User: The target is a bacterial CBS domain-containing protein.

Target sequence: MKVQDVIETNACFLHEEDTILHASKFMKEERIRNLPVVDQNKKLVGLITLREIIETMFHNPDQILVRSAMLKQEQVVSVTQDIDLTQAIKIMMENKFGCLPVIDTKGILIGIISEANLLKVLQKYASLPLKS

Starting minibinder: ERERRRFRFFRGRDAFDDLIIDLYFEFVPPFKGGDSREERERIFRRLMARLGRENGIDDEEIEEILEFVFEAVDEFERRRRR

Every structure and outcome discussed here is computed by a model rather than measured.

Claim: the variant with binder mutations D14N and V73P binds better than the starting design, our reference. Agree or disagree?

Advisor: Disagree; it is predicted to bind far worse. In the reference, D14 makes no steady target contact, while V73 in helix 3 rests against target F58. The variant cannot be placed reliably on the target. Proline disrupts helices, which makes V73P the likelier cause, though the pair cannot be separated.

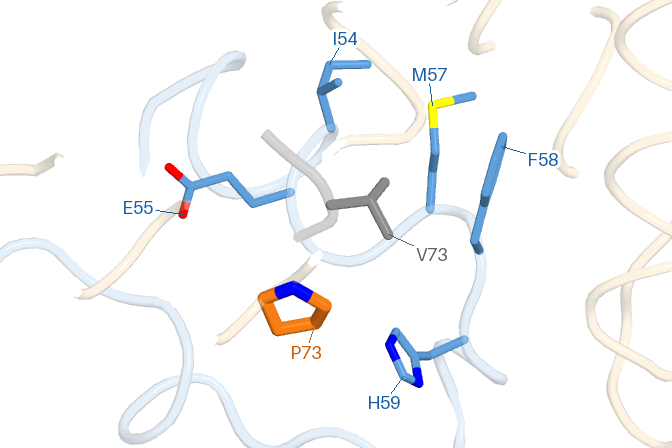
V73P overlaid on the reference pose near target M57, F58 and H59, with the old side chain gray, the new one orange and target residues blue. Only one of the repeated predictions is pictured each time, with dashes for its possible hydrogen bonds; the text follows the consensus of the predictions, so the two can differ.

User: Weaker or stronger: the binder with F76M?

Advisor: Much weaker, by prediction. F76, on helix 3, lies against target E55, T56, H59, I64 and A69. With methionine, no dependable binding pose emerges. A flexible chain probably cannot fill this site as the broad, rigid ring does.

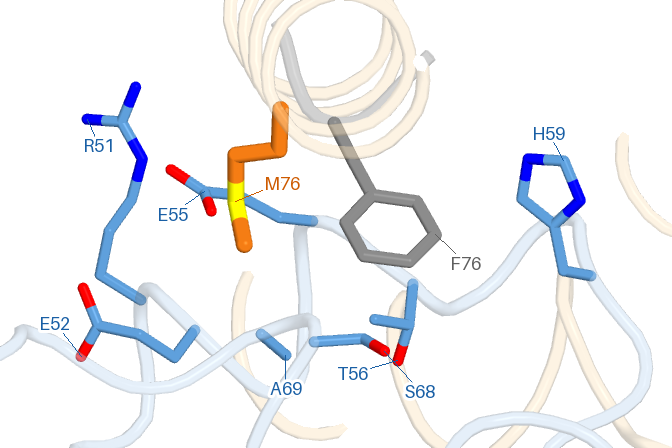
F76M overlaid on the reference pose near target E55, T56, H59 and A69.

User: Does combining Y24L and R40Q weaken binding?

Advisor: Yes, the model says it does. Y24 in helix 1 covers target S24, I53, I54 and M57, and R40 in helix 2 touches target F58. The variant's pose is uncertain. Losing the aromatic ring could leave that largely hydrophobic patch poorly covered, but R40Q may also contribute.

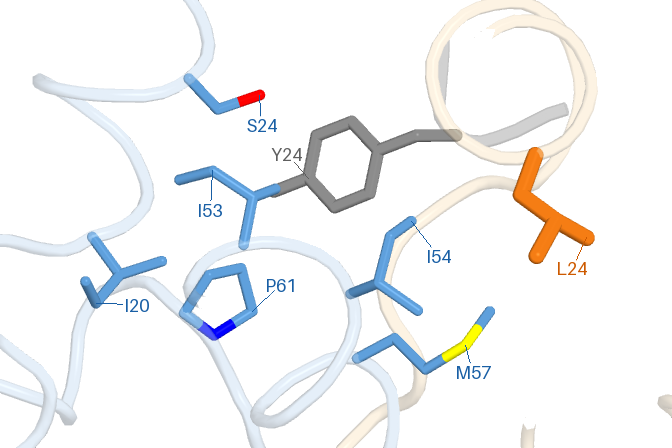
Y24L beside target S24, I53, I54 and M57.

User: Relative to the reference, is the variant with A72K and F76T a tighter or a looser binder?

Advisor: Far looser in the prediction, with no trustworthy pose. A72 sits against target R51 and E55, where lysine would add bulk and a positive charge next to the arginine. Threonine removes the F76 ring, and since F76M alone is so damaging, that loss may be enough.

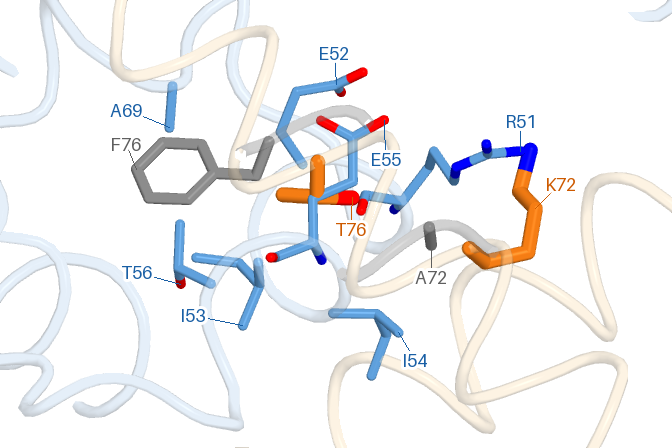
F76T and A72K overlaid on the reference pose near target R51, E55, T56 and A69.

User: Say whether Y24F with A72Y raises binding.

Advisor: It doesn't; predicted binding falls sharply, and the pose is again unresolved. Y24F keeps the ring that meets target I53, I54 and M57 but drops the hydroxyl. A72Y puts a large ring where a methyl group meets target R51 and E55. Crowding is plausible, although neither mutation is tested alone.

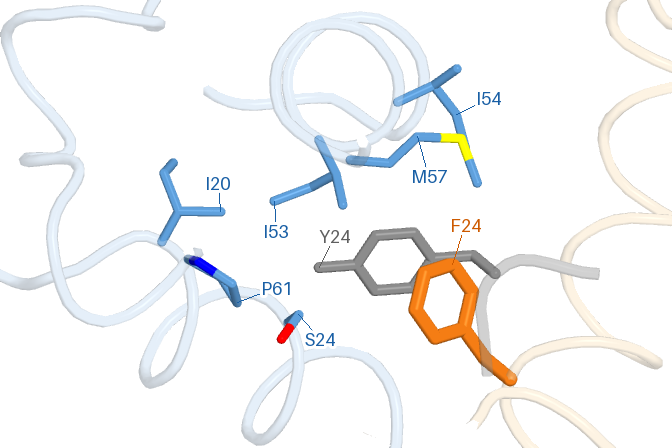
Y24F overlaid on the reference pose near target S24, I53, I54 and M57.

User: Sort R40K into one of three bins: stronger binder, weaker binder, or no change.

Advisor: Stronger binder, as modelled. Lysine keeps arginine's contact with target F58 and adds a hydrogen bond to that residue's backbone, although binder I21 loses touch with target R33. The slimmer side chain seems to position its charged tip better. This variant becomes the reference.

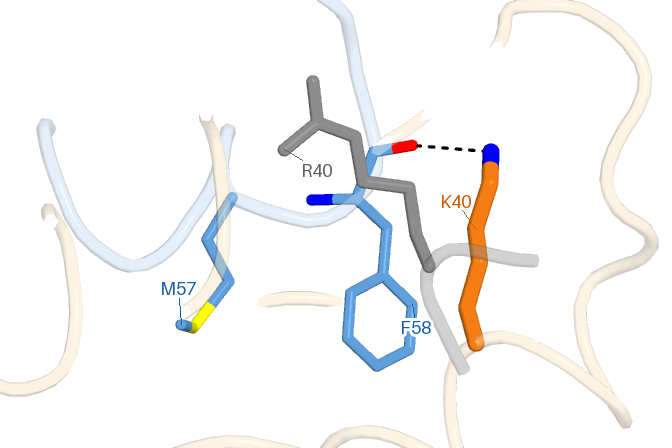
R40K beside target M57 and F58.

User: Claim: the V73I variant is a better binder than the reference. Agree or disagree?

Advisor: Disagree; it is expected to bind worse. Isoleucine still touches target F58 and now reaches target M57, but binder V69 loses its own M57 contact. The extra carbon may simply displace a neighbor in an already filled space.

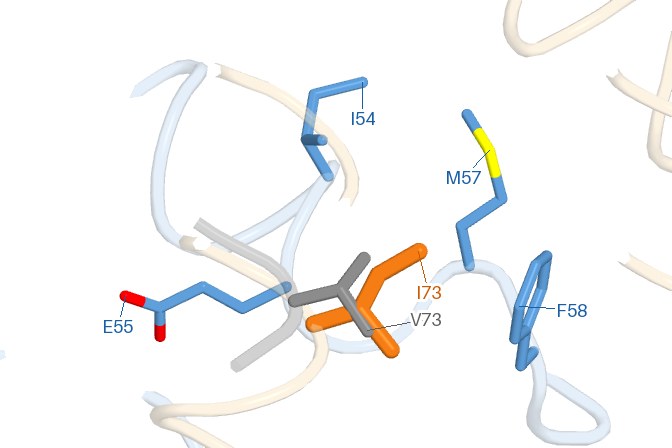
V73I beside target I54, E55, M57 and F58.

User: Weaker or stronger: the binder with L66S?

Advisor: Neither; predicted binding is about level. This helix 3 position has no steady target contact as leucine or serine, which probably explains the tolerance. Binder L23 picks up a contact with target M57 without evident benefit. The reference keeps L66.

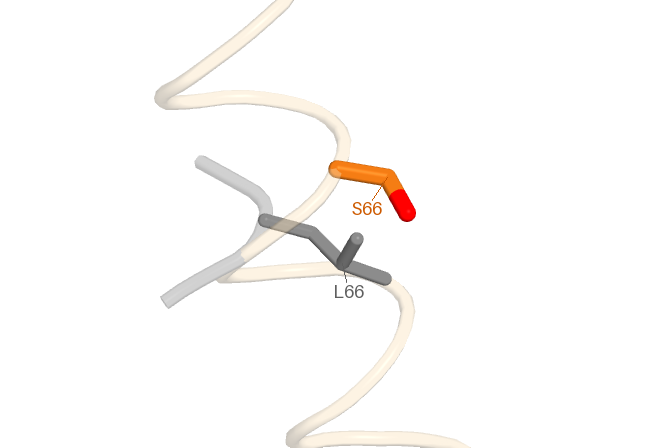
L66S, with no target residue close enough to be drawn.

User: Does the pair E41R and R79M weaken binding?

Advisor: Yes, it is predicted to. Position 41 in helix 2 touches target F58 with either side chain. R79 in helix 3 forms a salt bridge with target E55, whereas uncharged methionine makes no lasting contact. That lost charge pairing is the likelier cause, despite new contacts elsewhere with target M57 and H59.

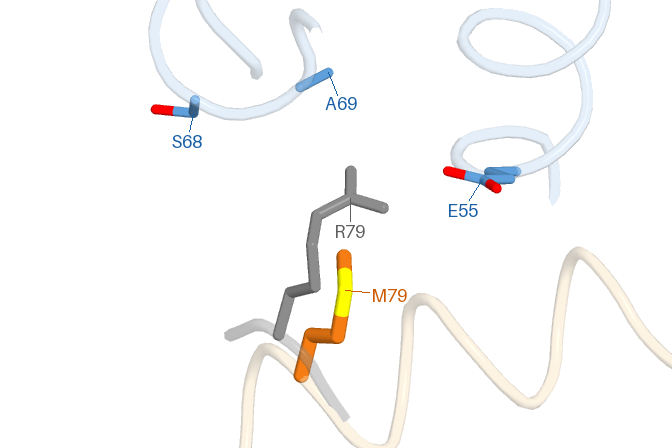
R79M near target E55, S68 and A69.

User: Relative to the reference, is the variant with I21A and F31Y a tighter or a looser binder?

Advisor: Looser, according to the model. I21 in helix 1 touches target K28 and L50, but alanine reaches only L50. Loop residue F31 touches target F58, and tyrosine there does not. Salt bridges from binder D18 to target R31 and binder D22 to target K28 also disappear. Either mutation could be responsible.

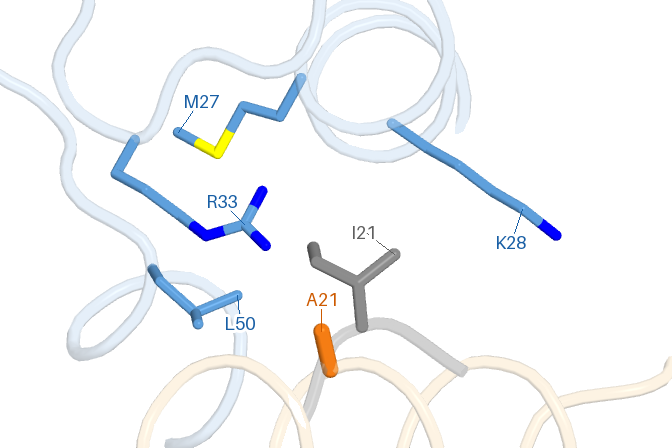
I21A near target M27, K28, R33 and L50.

User: Say whether I21L with V28H raises binding.

Advisor: It does, in the prediction. Leucine keeps the contacts with target K28 and L50 and adds target M27. In the loop, histidine retains valine's contacts with target M57 and P61 while hydrogen bonding to the backbone of target M57 and H59. Binder D17 also gains a salt bridge to target R33, and Y24 a hydrogen bond to target T56. Either mutation may help, and both enter the reference.

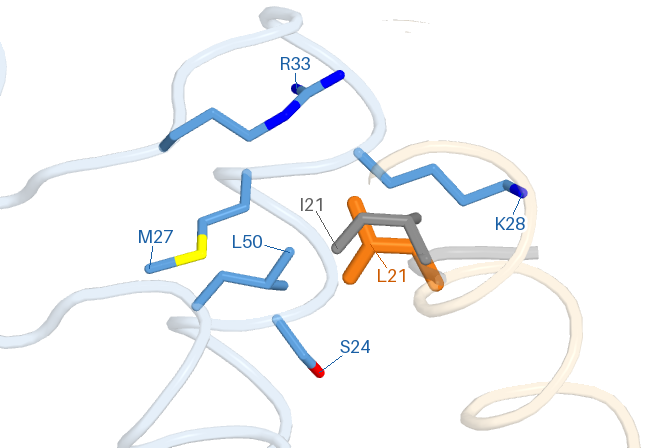
I21L beside target M27, K28 and L50.

User: Sort D14N with I20K into one of three bins: stronger binder, weaker binder, or no change.

Advisor: Weaker binder, by a large predicted margin. Position 14 stays clear of the target. I20 in helix 1 nestles against target L50 and I54, and lysine loses both contacts, while the salt bridges of binder D18 and D22 break. A charge probably suits this hydrophobic patch poorly, though a cost from D14N cannot be excluded.

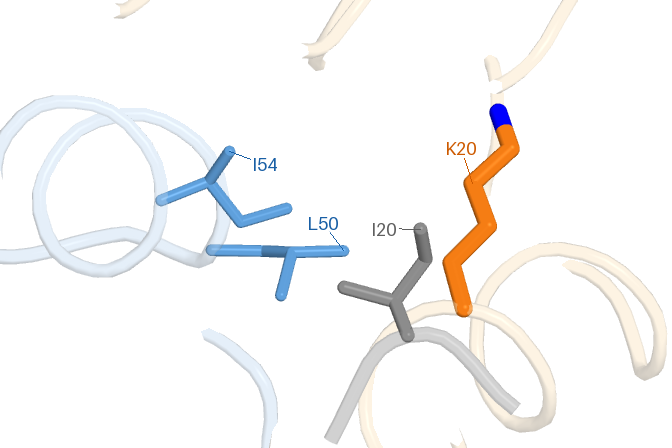
I20K near target L50 and I54.

User: Claim: the variant with D17Y and R79E is a better binder than the reference. Agree or disagree?

Advisor: Disagree; its computed binding is worse. Tyrosine in helix 1 still touches target R33 and L50 but cannot keep aspartate's salt bridge to R33. Glutamate at 79 loses the bridge to target E55 and may repel it. Binder E71 also loses its bridge to target R51. The lost charge pairs probably share the blame.

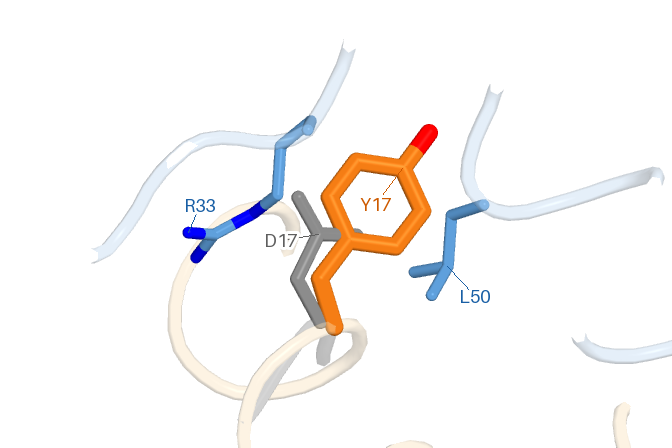
D17Y beside target R33 and L50.

User: Weaker or stronger: the binder with V73Y and R79V?

Advisor: Far weaker, the model predicts. Tyrosine keeps the contact with target F58, but binder R37 and F44 lose theirs, and valine at 79 gives up the salt bridge to target E55. Both could hurt, and crowding around F58 would fit the result for V73I.

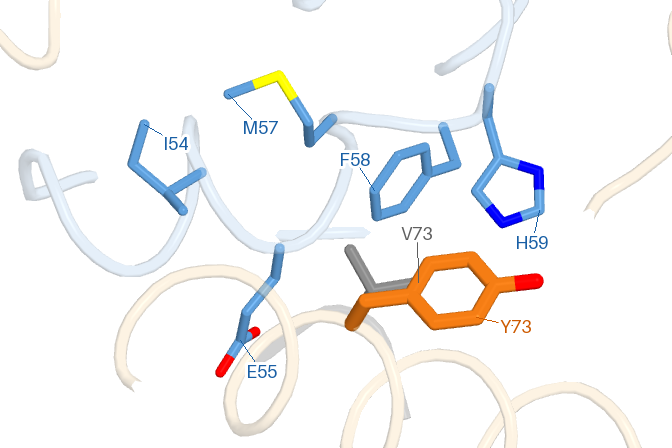
V73Y beside target M57, F58 and H59.

User: Does E77L weaken binding?

Advisor: Yes, in the model it does. E77 in helix 3 hydrogen bonds to target H59, whereas leucine only grazes it. This spot appears to want a polar partner for the histidine.

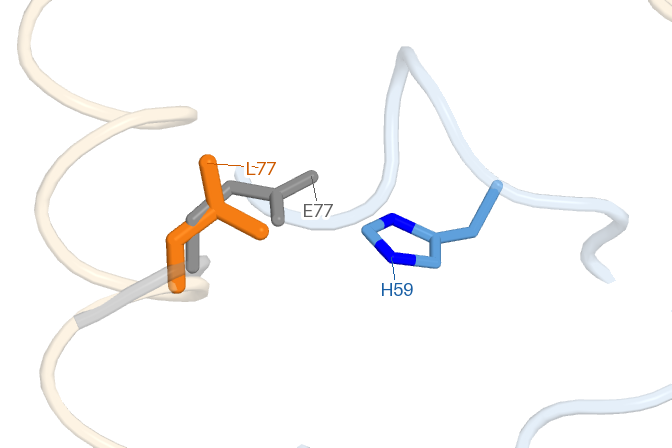
E77L near target H59.

User: Relative to the reference, is the variant with V69L and E71Y a tighter or a looser binder?

Advisor: Much looser, as computed. On helix 3, V69 touches target I54 and M57, while leucine keeps only I54. Tyrosine at 71 forfeits the salt bridge to target R51. Binder Y24, F68 and A72 lose interactions too, suggesting a wider shift that cannot be pinned on one mutation.

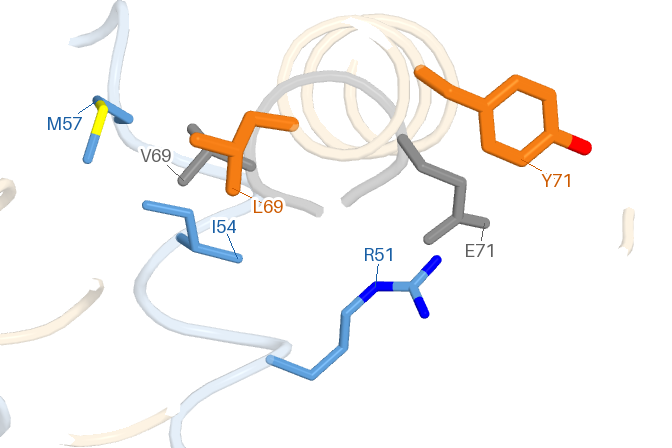
V69L and E71Y near target R51, I54 and M57.

User: Say whether R80M with R82Q raises binding.

Advisor: It does, by prediction. Near the end of helix 3, R80 hydrogen bonds to target H59, while methionine merely brushes target S68. Terminal residue 82 makes no steady contact either way. Binder E77 now also packs against H59, but the contacts do not clearly explain the gain. Both mutations join the reference.

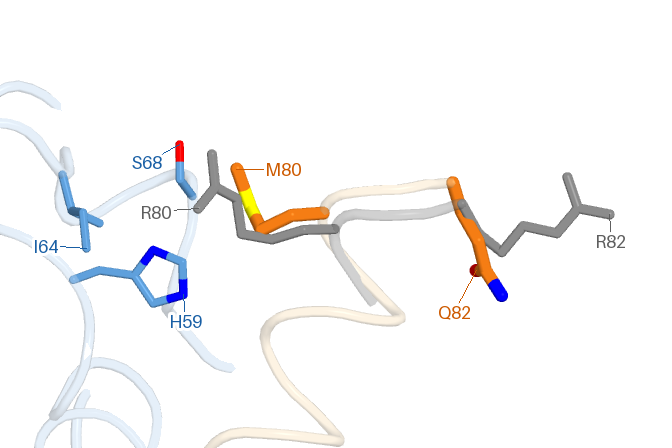
R80M and R82Q, shown with target H59, I64 and S68.

User: Sort F70L into one of three bins: stronger binder, weaker binder, or no change.

Advisor: Weaker binder, in the model. Both side chains touch target F58 from helix 3, and binder V73 even gains a contact with target M57, so the contacts alone do not account for it. Leucine may cover F58 less well than another aromatic ring does.

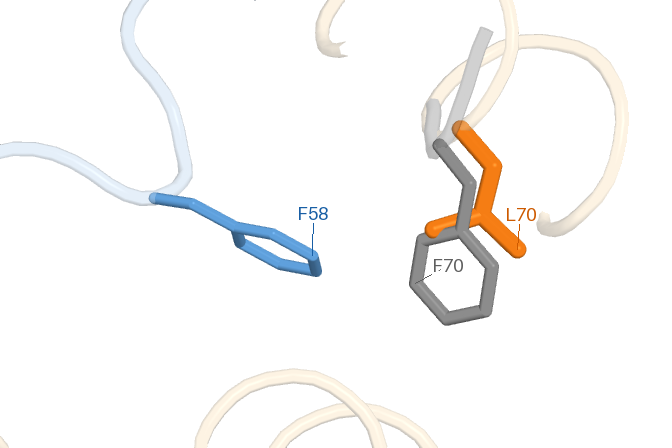
F70L beside target F58.

User: Claim: the G33D variant is a better binder than the reference. Agree or disagree?

Advisor: Disagree; predicted binding is about equal. Neither glycine nor aspartate at this loop position makes steady contact with the target, so the added charge apparently has little to act on. The reference keeps G33.

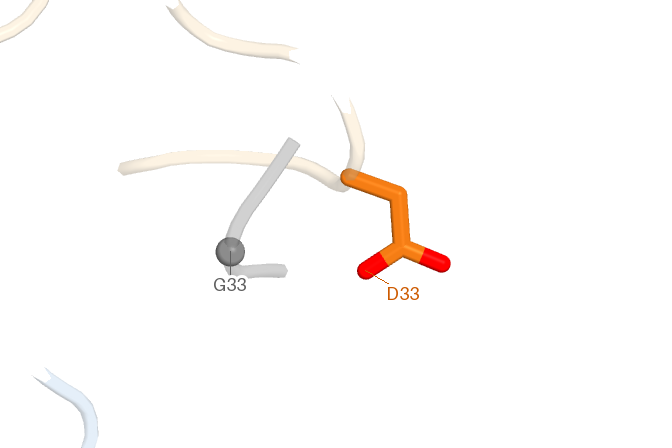
G33D, with the earlier binder overlaid on the new pose and no target residue close enough to be drawn.

User: Which design comes out best, and what does this target want from a binder?

Advisor: The best carries I21L, V28H, R40K, R80M and R82Q. It has a confidently modelled interface and is predicted to bind far better than the starting design.

Its sequence: ERERRRFRFFRGRDAFDDLILDLYFEFHPPFKGGDSREEKERIFRRLMARLGRENGIDDEEIEEILEFVFEAVDEFERRMRQ

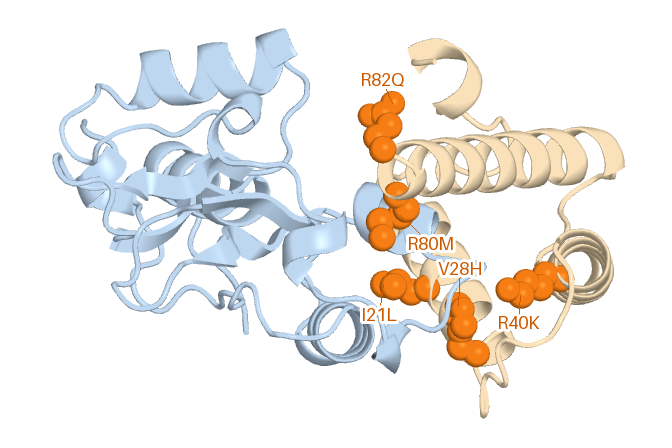
The whole final complex, with the target pale blue, the binder pale orange and side chains that differ from the start as orange spheres.

The predictions favor a close hydrophobic fit over target L50, I54, M57 and F58. Binder I20, L21, Y24, F27, F44, V69, F70 and V73 supply much of it, while F76 covers the neighboring site around target T56, H59 and I64. Single mutations support aromatic rings at binder positions 70 and 76 and a compact valine at 73. Paired mutations suggest, less firmly, keeping tyrosine at 24, a hydrophobic residue at 20 and alanine at 72.

Around that core, the predictions favor matched polar partners: binder K40 for the backbone of target F58, E77 for target H59 and, on paired evidence, H28 for the target backbone nearby, R79 for target E55 and D17 for target R33. They disfavor proline within helix 3, extra bulk at 69, 72 or 73, a charge at 20, and giving up those salt bridges.